The target is the biotin carboxyl carrier protein of acetyl-CoA carboxylase from Ralstonia solanacearum.

Target sequence: GGALPPPAAWAAAAVQQSSQSQTQPQPVAAAPQQRELLAPMFGVVHLRPAPGEPVFVQPGQTVQAGQTVCVIEAMKVFNAVVAEHDGTVEAVLVESGTEVEAGQPLFRFA

Starting nanobody, numbered sequentially along the chain: DVQLVESGGGLVQPGGSLRLSCAASESLSASEIMAWYRQGPGEQRELVAVILSERDKRYADSVKGRFTISRDNAKNMVYLLMSNLRPEDTAVYYCNRGFSDPWGQGTQVTVSS

A model of the two together, with the target as the first chain:
């Protein structure tokens, strides 16, 4: 199979530019969009209520305001994070078990 | 740390009802997940009910339809209303802020004729 290029020079620049640098023609007076749900606090995010259970939400799923979308564990206390508005989950922006900072995006809604 | 004290247990006949209380020593955040667990004789501790939010309450299959978890944030209380109790519900019941130690002393519920 082909030689692998050096990862630092090749992957960081090219992939970020091709996948993230596409400037969408945005309407300049952008209407508010359903947007990212931000972590309310620092902690470890859990995307499912317990090991072996289904995730709280998946991409494509419709949620109601107040519906639990994940849990943040901080200092052995678990805090539910709920959807602020009715909407549809477009993307999950974090992986279960990772640390997040207050203000870090967790979910994007359509 | 917040101290949690369980109460409301006792001896009750099958088919009876009890309301367990969990008093917190400090105000709990409305976002904090609270749960009730139980441990029967010779058994492992098991999750009975969890309240994630006012709109998201979950129950073990064995108690669904008979038990109701609730909270009163103004009183720093979490409750478990148990109805139609069965001998199999006999256990020490614990409330907890998560899934981790330490556990309180719990409150004994005994369902027997």
């Amino acid at each position: 199979g082909g030689a692998l290029p050096p990862p630092a020079a090749w992957a960081a620049a090219a992939v970020q530019q091709s996948s993230q640098s596409q400037t969408q023609p945005q309407p300049v007076a952008a209407a508010p969009q359903q947007r990212e749900l931000l972590a309310p606090m620092f902690g470890v995010v859990h995307l499912r209520p317990a090991p072996g259970e289904p995730v709280f939400v998946q991409p494509g799923q419709t949620v109601q305001a107040g519906q639990t979308v994940c849990v943040i564990e901080a200092m052995k206390v678990f805090n539910a994070v709920v959807a602020e508005h009715d909407g549809t989950v477009e993307a999950v922006l974090v992986e279960s078990g990772t640390e997040v900072e207050a203000g870090q995006p967790l979910f994007r809604f359509a | 740390d917040v101290q949690l004290v369980e109460s409301g247990g006792g001896l009750v006949q099958p088919g009876g009802s009890l309301r367990l209380s969990c008093a917190a020593s400090e105000s709990l955040s409305a976002s904090e997940i609270m749960a009730w667990y139980r441990q029967g004789p010779g058994e492992q501790r098991e999750l009975v009910a969890v309240i994630l939010s006012e709109r998201d309450k979950r129950y073990a299959d064995s108690v669904k339809g008979r038990f109701t978890i609730s909270r009163d944030n103004a009183k720093n209380m979490v409750y478990l209303l148990m109805s139609n109790l069965r001998p199999e519900d006999t256990a020490v019941y614990y409330c907890n802020r998560g899934f981790s130690d330490p556990w309180g002393q719990g409150t004994q519920v005994t369902v027997s004729s």

All structures and effects on binding described here come from computation, and none has been measured in an experiment.

## Variant 1: S53H+R97M

What does S53H+R97M do to the starting design? Predicted affinity falls sharply, and the starting design remains the working design. The binder's Ser53, in CDR2, only grazes target Gly66, Thr68 and Val82, while Arg97, in CDR3, rests against target Val77. The variant cannot be placed reliably on the target, so its contacts are unknown and neither change can be singled out.

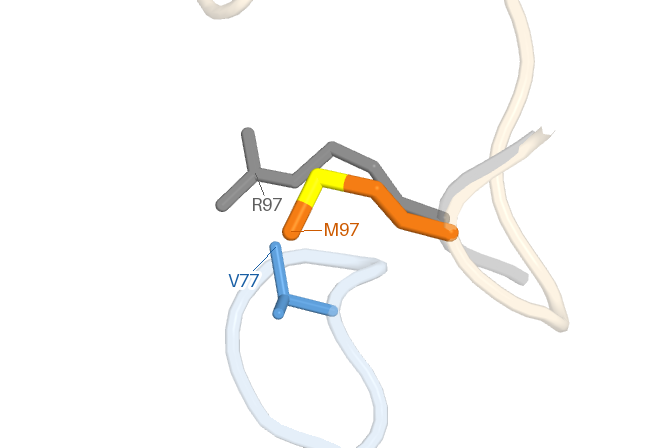
R97M near target Val77, with the variant overlaid on the earlier pose, the old side chain in gray, the new in orange and target residues in blue. Only one of the repeated predictions is pictured each time, with dashes for its possible hydrogen bonds; only those that persist from model to model count as bonds in the text.

## Variant 2: L52T

How does L52T, in CDR2, affect binding? The variant is predicted to bind far more weakly and is dropped. The binder's Leu52 lies against target Phe56 and Thr68, whereas with threonine no dependable pose emerges. A shorter, more polar side chain probably covers this nonpolar surface poorly.

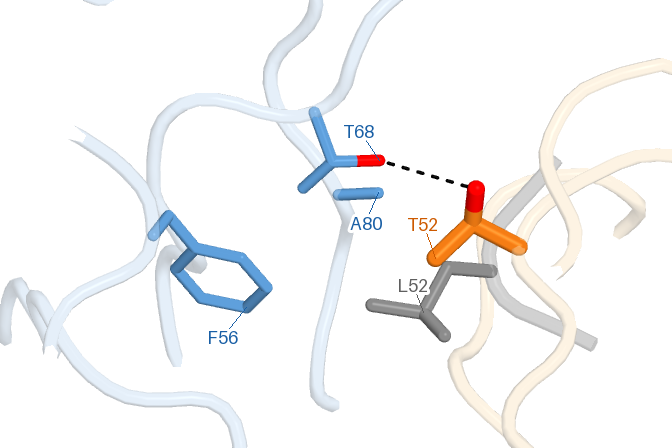
L52T beside target Phe56, Thr68 and Ala80.

## Variant 3: E32V+G98V

What follows from placing valines in CDR1 and CDR3 with E32V+G98V? The pair is predicted to be beneficial, and both changes enter the working design. The binder's Val32 meets target Val77 as glutamate did, but without bringing a charge to a nonpolar neighbor. Val98 leans on target Phe78, which glycine hardly reached. In CDR2, Ser53 gains a hydrogen bond to the backbone of target Gly66, and Arg55 now touches that glycine. Better hydrophobic matching may explain the gain, though neither valine is tested alone.

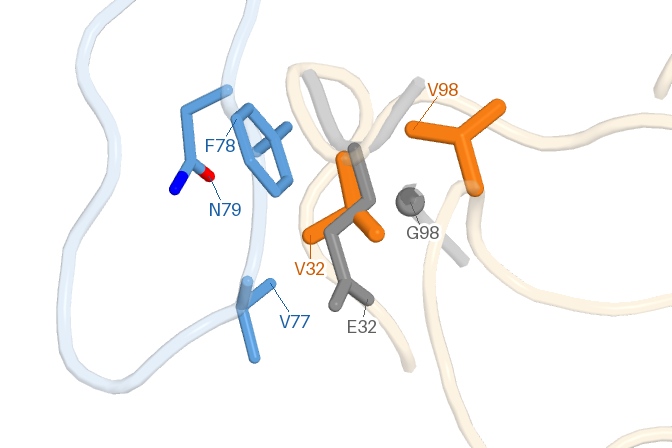
E32V+G98V with target Val77, Phe78 and Asn79.

## Variant 4: I33Q+D56Q

How does the working design respond to I33Q+D56Q? It becomes a much poorer predicted binder, so neither change is kept. The binder's Ile33, in CDR1, contacts target Val71, Phe78, Asn79 and Ala80, and its backbone hydrogen-bonds to that of Phe78. Asp56, in CDR2, hydrogen-bonds to target Thr68. The variant's placement is uncertain, but a polar amide seems ill suited to the largely nonpolar surroundings of position 33, and the change at 56 may also contribute.

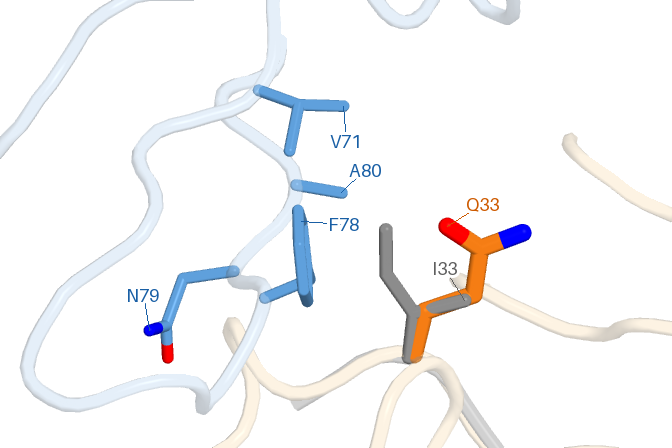
I33Q among target Val71, Phe78, Asn79 and Ala80, with the variant overlaid on the earlier pose.

## Variant 5: S31L+L52V

What is the effect of S31L+L52V? The combination is predicted to be strongly deleterious and is set aside. The binder's Ser31, in CDR1, hydrogen-bonds to target Asn79 and pairs backbones with Ala80, while Leu52 touches target Phe56. No trustworthy pose is found for the variant. Leucine lacks serine's hydroxyl and valine has less reach than leucine, so either change could be responsible.

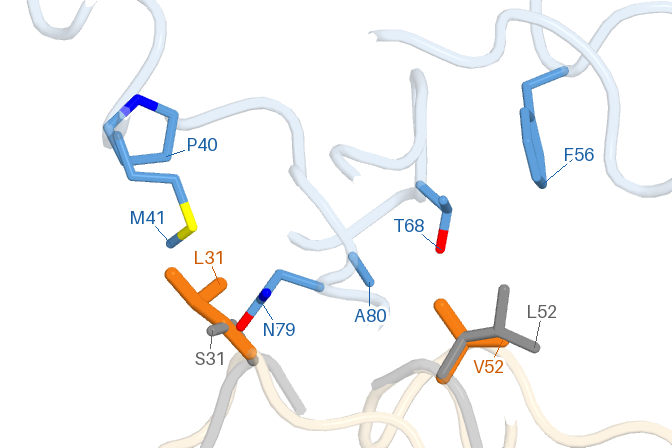
S31L+L52V near target Phe56, Thr68, Asn79 and Ala80, with the variant overlaid on the earlier pose.

## Variant 6: F99E

What happens when F99E exchanges an aromatic ring in CDR3 for an acid? The variant is predicted to bind more tightly and becomes the working design. The binder's Glu99 lies against target Phe78, just as phenylalanine did, and its Val50 and Leu52 gain contact with target Trp10. The ring evidently is not required, but the local contacts do not explain the gain, which may come indirectly through Trp10.

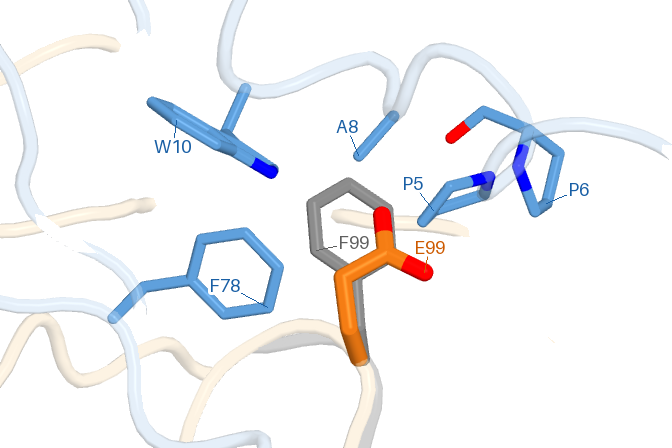
F99E with target Trp10 and Phe78, the previous binder overlaid on the new pose.

## Variant 7: L52H+R55N

How do two changes in CDR2, L52H+R55N, fare together? Predicted affinity falls steeply, and the working design stands. The binder's Leu52 contacts target Trp10 and Phe56. Arg55 lies along target Gln64 and Gly66, hydrogen-bonding to Gln64 and the backbone of Ala65. The variant has no reliable binding geometry. Histidine may be too polar for its site, and asparagine too short to replace arginine.

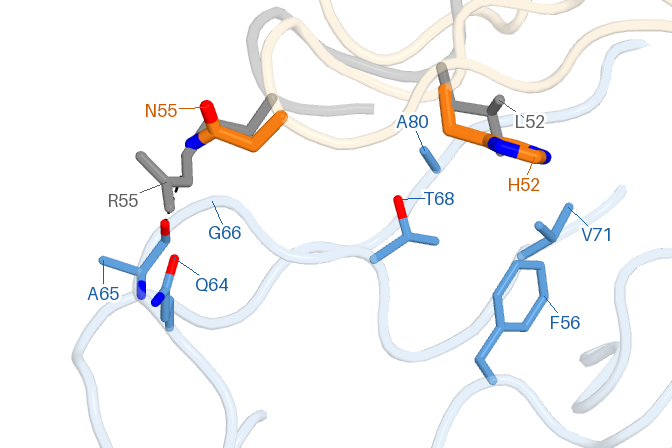
L52H+R55N near target Phe56, Gln64, Ala65 and Gly66.

## Variant 8: L52F+V98Y

What comes of introducing two aromatic residues with L52F+V98Y? The result is a better predicted binder, and both changes are carried forward. The pose shifts, and the binder's Phe52 contacts target Pro49, Phe56 and Val71, where leucine met Trp10 and Phe56. Tyr98 only brushes target Pro49 and Phe78, whereas valine sat against Trp10 and Phe78. The binder's Ile33 and Leu47 also lose Trp10, and Leu47 loses target Ala9. The fit of Phe52 against a nonpolar patch is a plausible source of the gain, although the two changes are not separated.

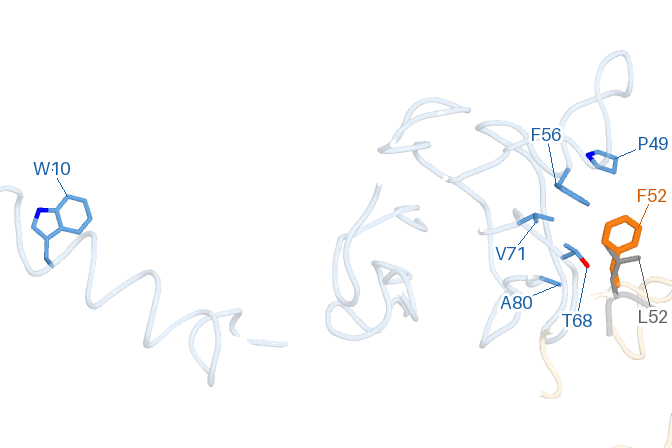
L52F with target Trp10, Pro49, Phe56 and Val71.

## Variant 9: V32E+F52Y

Where does V32E+F52Y leave predicted affinity? It falls a long way, so the working design keeps Val32 and Phe52. The binder's restored Glu32 still touches target Val77. In a shifted pose, Tyr52 retains target Phe56 and Val71 but loses Pro49, and the binder's Arg58 gains Phe56. Both changes add polar groups beside nonpolar residues, which may be costly even when most contacts survive.

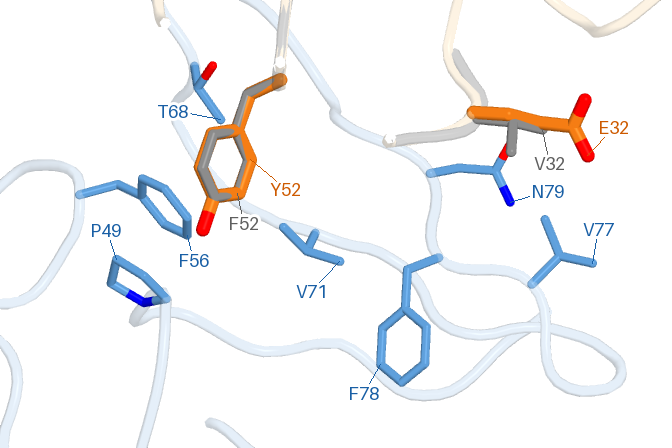
V32E+F52Y with target Pro49, Phe56, Val71 and Val77.

## Variant 10: S31G+Y98L

How does S31G+Y98L compare with the working design? It is predicted to bind much more weakly and is not adopted. The binder's Gly31 preserves the backbone hydrogen bond to target Ala80 but loses serine's hydrogen bond and packing with Asn79. Leu98 meets target Phe78 more fully than tyrosine did, while giving up the light touch on Pro49. Losing the serine side chain is a plausible cause, though Y98L may share the cost.

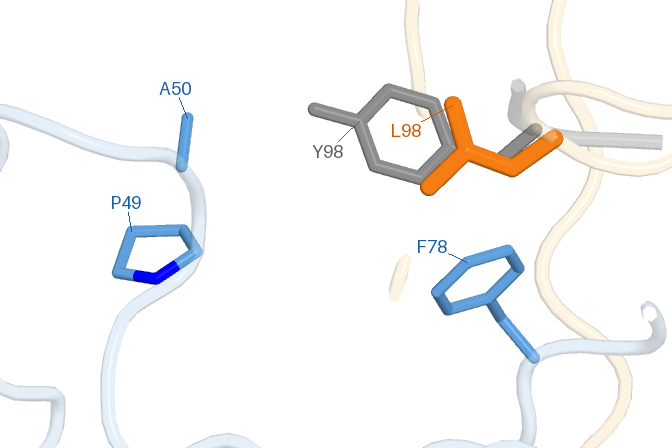
Y98L near target Pro49, Ala50 and Phe78.

## Variant 11: V32Y+R55K

What does V32Y+R55K do to binding? The pair is predicted to be deleterious and is discarded. The binder's Tyr32 contacts target Val77, as valine did. Lys55 keeps target Gly66 and the hydrogen bond to the Ala65 backbone, but no longer touches or hydrogen-bonds to Gln64. Positive charge alone may not replace arginine's branched set of hydrogen-bond donors, although the tyrosine could matter too.

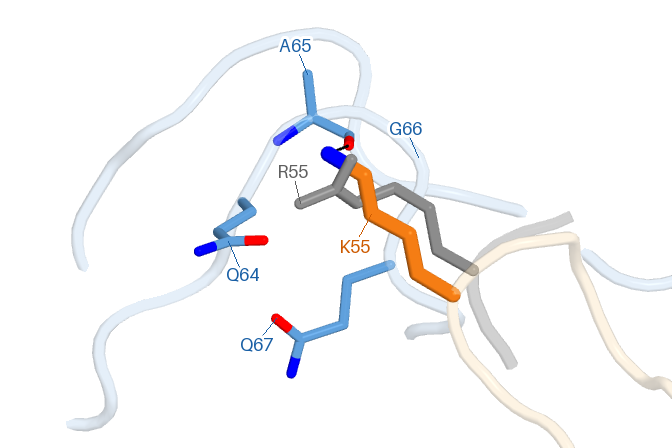
R55K beside target Gln64, Ala65, Gly66 and Gln67.

## Variant 12: I33P

What is the outcome of I33P, in CDR1? This is a far poorer predicted binder, and Ile33 stays. The binder's Pro33 touches only target Phe78, losing Val71, Asn79, Ala80 and the backbone hydrogen bond. Proline has no backbone NH to donate, so it probably disrupts pairing with the target strand as well as packing. A new contact between binder Arg58 and target Phe56 does not compensate.

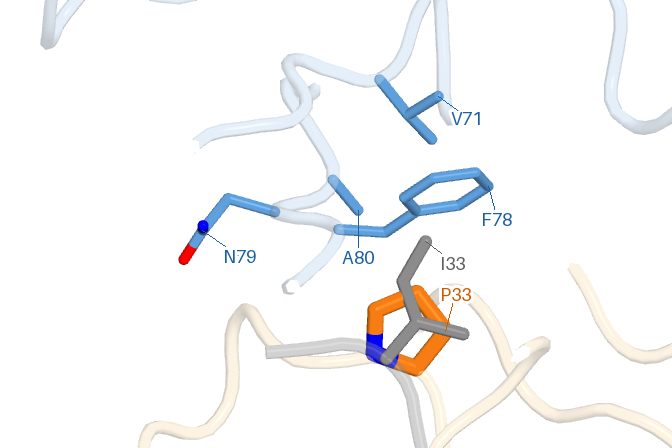
I33P with target Val71, Phe78, Asn79 and Ala80.

## Variant 13: R55S

How does the single change R55S play out? Predicted affinity falls, so arginine is retained. The binder's Ser55 hydrogen-bonds to the backbone of target Gly66, but arginine's hydrogen bonds to Gln64 and Ala65 disappear, along with its packing against the loop. As with lysine, Gln64 is lost, which suggests that arginine's reach and bonding geometry matter here.

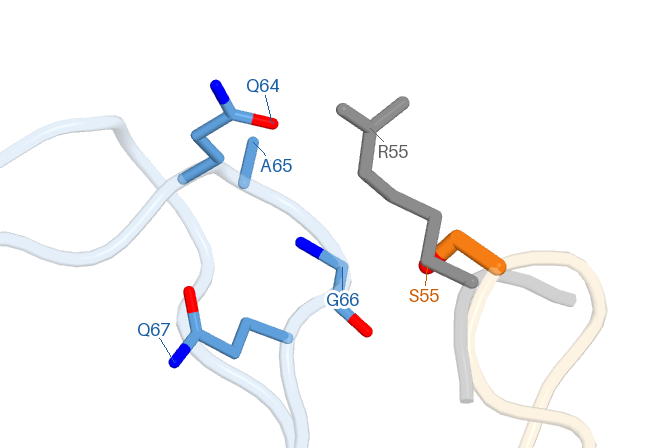
R55S beside target Gln64, Ala65, Gly66 and Gln67.

## Variant 14: R97N

What results from R97N, in CDR3? The change is predicted to be highly deleterious and is left out. The binder's Arg97 by now only skims target Val77, whereas Asn97 sits against it and hydrogen-bonds to the Phe78 backbone. Binder Ser100 also gains a hydrogen bond to the backbone of target Lys76. However, binder Phe52 loses target Pro49, and Glu99 loses Phe78. Arginine may support the arrangement of the wider interface, so local gains can mislead.

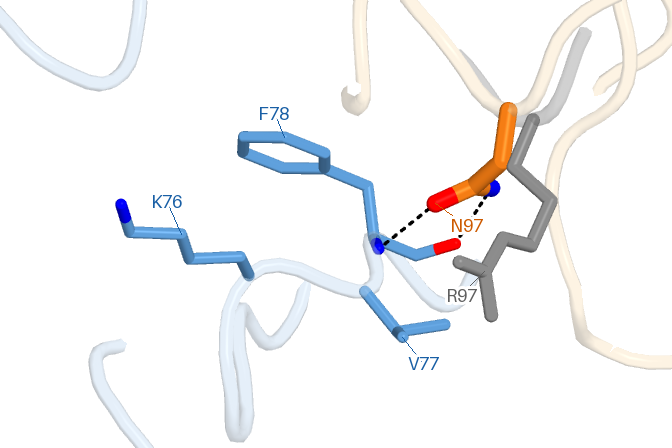
R97N with target Lys76, Val77 and Phe78, the previous binder overlaid on the new pose.

## Variant 15: I33V+R55S

What happens when both side chains are shortened in I33V+R55S? The variant is predicted to bind more weakly and is passed over. The binder's Val33 keeps the backbone hydrogen bond and contacts with target Phe78, Asn79 and Ala80, but falls short of Val71. Ser55 again bonds only to the backbone of target Gly66. The pose shifts, and binder Glu99 leaves Phe78. Since R55S is unfavorable alone, valine's own effect is unclear.

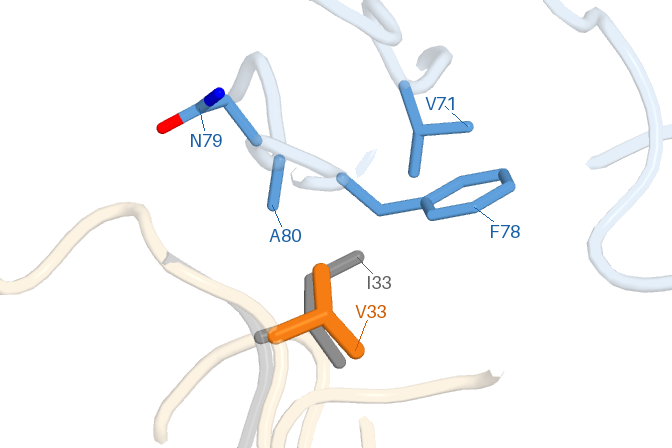
I33V with target Val71, Phe78, Asn79 and Ala80.

## Variant 16: I33W+S53D

What effect does I33W+S53D have? Predicted affinity falls drastically, leaving the working design unchanged. The variant cannot be positioned with confidence, so any explanation is tentative. Tryptophan may be too bulky for the space that binder Ile33 fills between target Val71 and Phe78. Binder Ser53 hydrogen-bonds to the backbone of target Gly66, and a charged aspartate may suit that spot poorly.

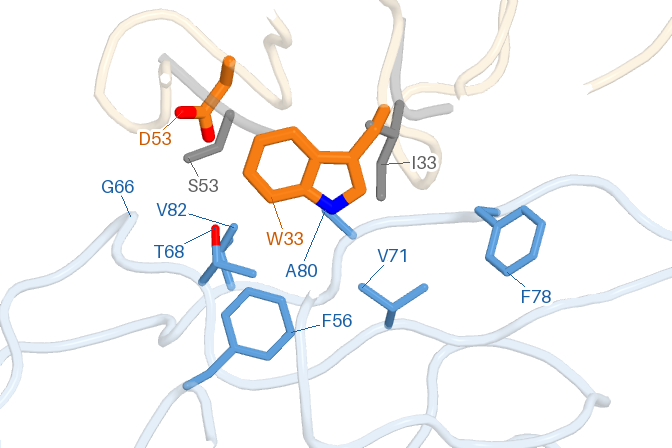
I33W+S53D near target Gly66, Val71, Phe78 and Ala80, with the variant overlaid on the earlier pose.

## Variant 17: I33T

How does I33T, which retains a branched side chain, perform? It is predicted to bind far more weakly and is not kept. The binder's Thr33 maintains its contact and backbone pairing with target Phe78 and adds another hydrogen bond to that backbone, but loses Val71, Asn79 and Ala80. In the shifted pose, binder Arg55 touches target Gln67, and Asp56 bonds to the Thr68 backbone. The added hydrogen bonds apparently cannot replace isoleucine's hydrophobic packing.

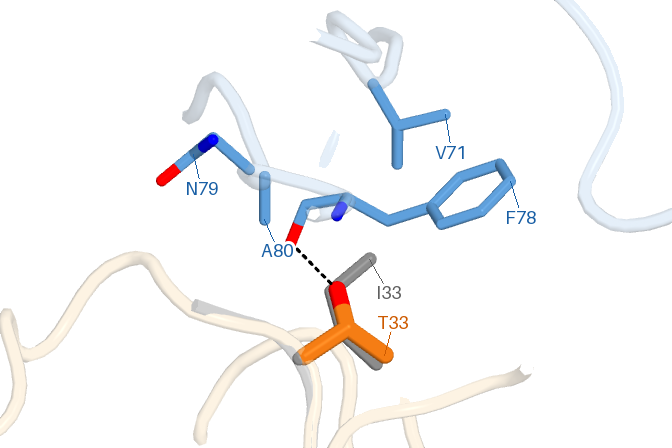
I33T with target Val71, Phe78, Asn79 and Ala80.

## What the target wants from a binder

The best design is variant 8, which carries E32V+L52F+G98Y+F99E relative to the start. It is a far better predicted binder than the starting nanobody, and its interface is modelled with confidence.

Final sequence: DVQLVESGGGLVQPGGSLRLSCAASESLSASVIMAWYRQGPGEQRELVAVIFSERDKRYADSVKGRFTISRDNAKNMVYLLMSNLRPEDTAVYYCNRYESDPWGQGTQVTVSS

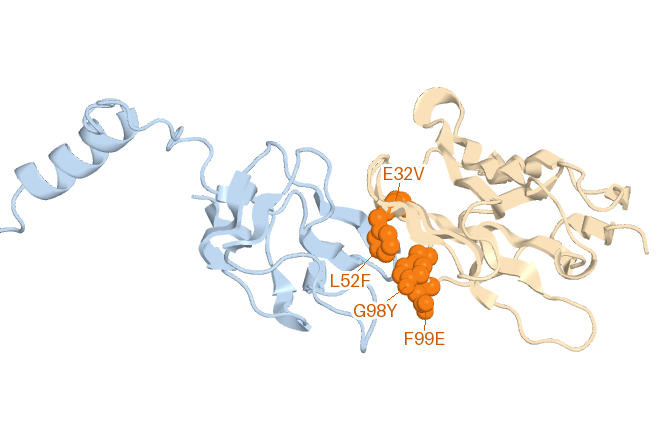
The whole final complex, with the target in pale blue, the binder in pale orange and side chains that differ from the start as orange spheres.

The predictions favor a CDR1 that pairs with the target strand from Val77 to Ala80. Binder Ser31 supplies a small hydrogen-bonding side chain for Asn79, and Val32 a nonpolar partner for Val77. Position 33 is best served by isoleucine, which combines backbone pairing with enough hydrophobic reach to meet target Val71.

In CDR2, they favor a nonpolar ring at binder position 52, against target Pro49, Phe56 and Val71, with Arg58 also touching Pro49. Polar side chains engage the neighboring target loop: Ser53 bonds to Gly66, Arg55 to Gln64 and Ala65, and Asp56 to Thr68. In CDR3, glutamate is preferred to phenylalanine at 99, and Arg97 is worth keeping despite its slight contact.

The single changes argue against proline or threonine at 33, threonine at 52, serine at 55 and asparagine at 97. The preferences at 31, 32, 53, 56 and 98, like that for phenylalanine at 52, rest on paired changes and are less certain. Overall, the predictions discourage giving up nonpolar packing for extra hydrogen bonds.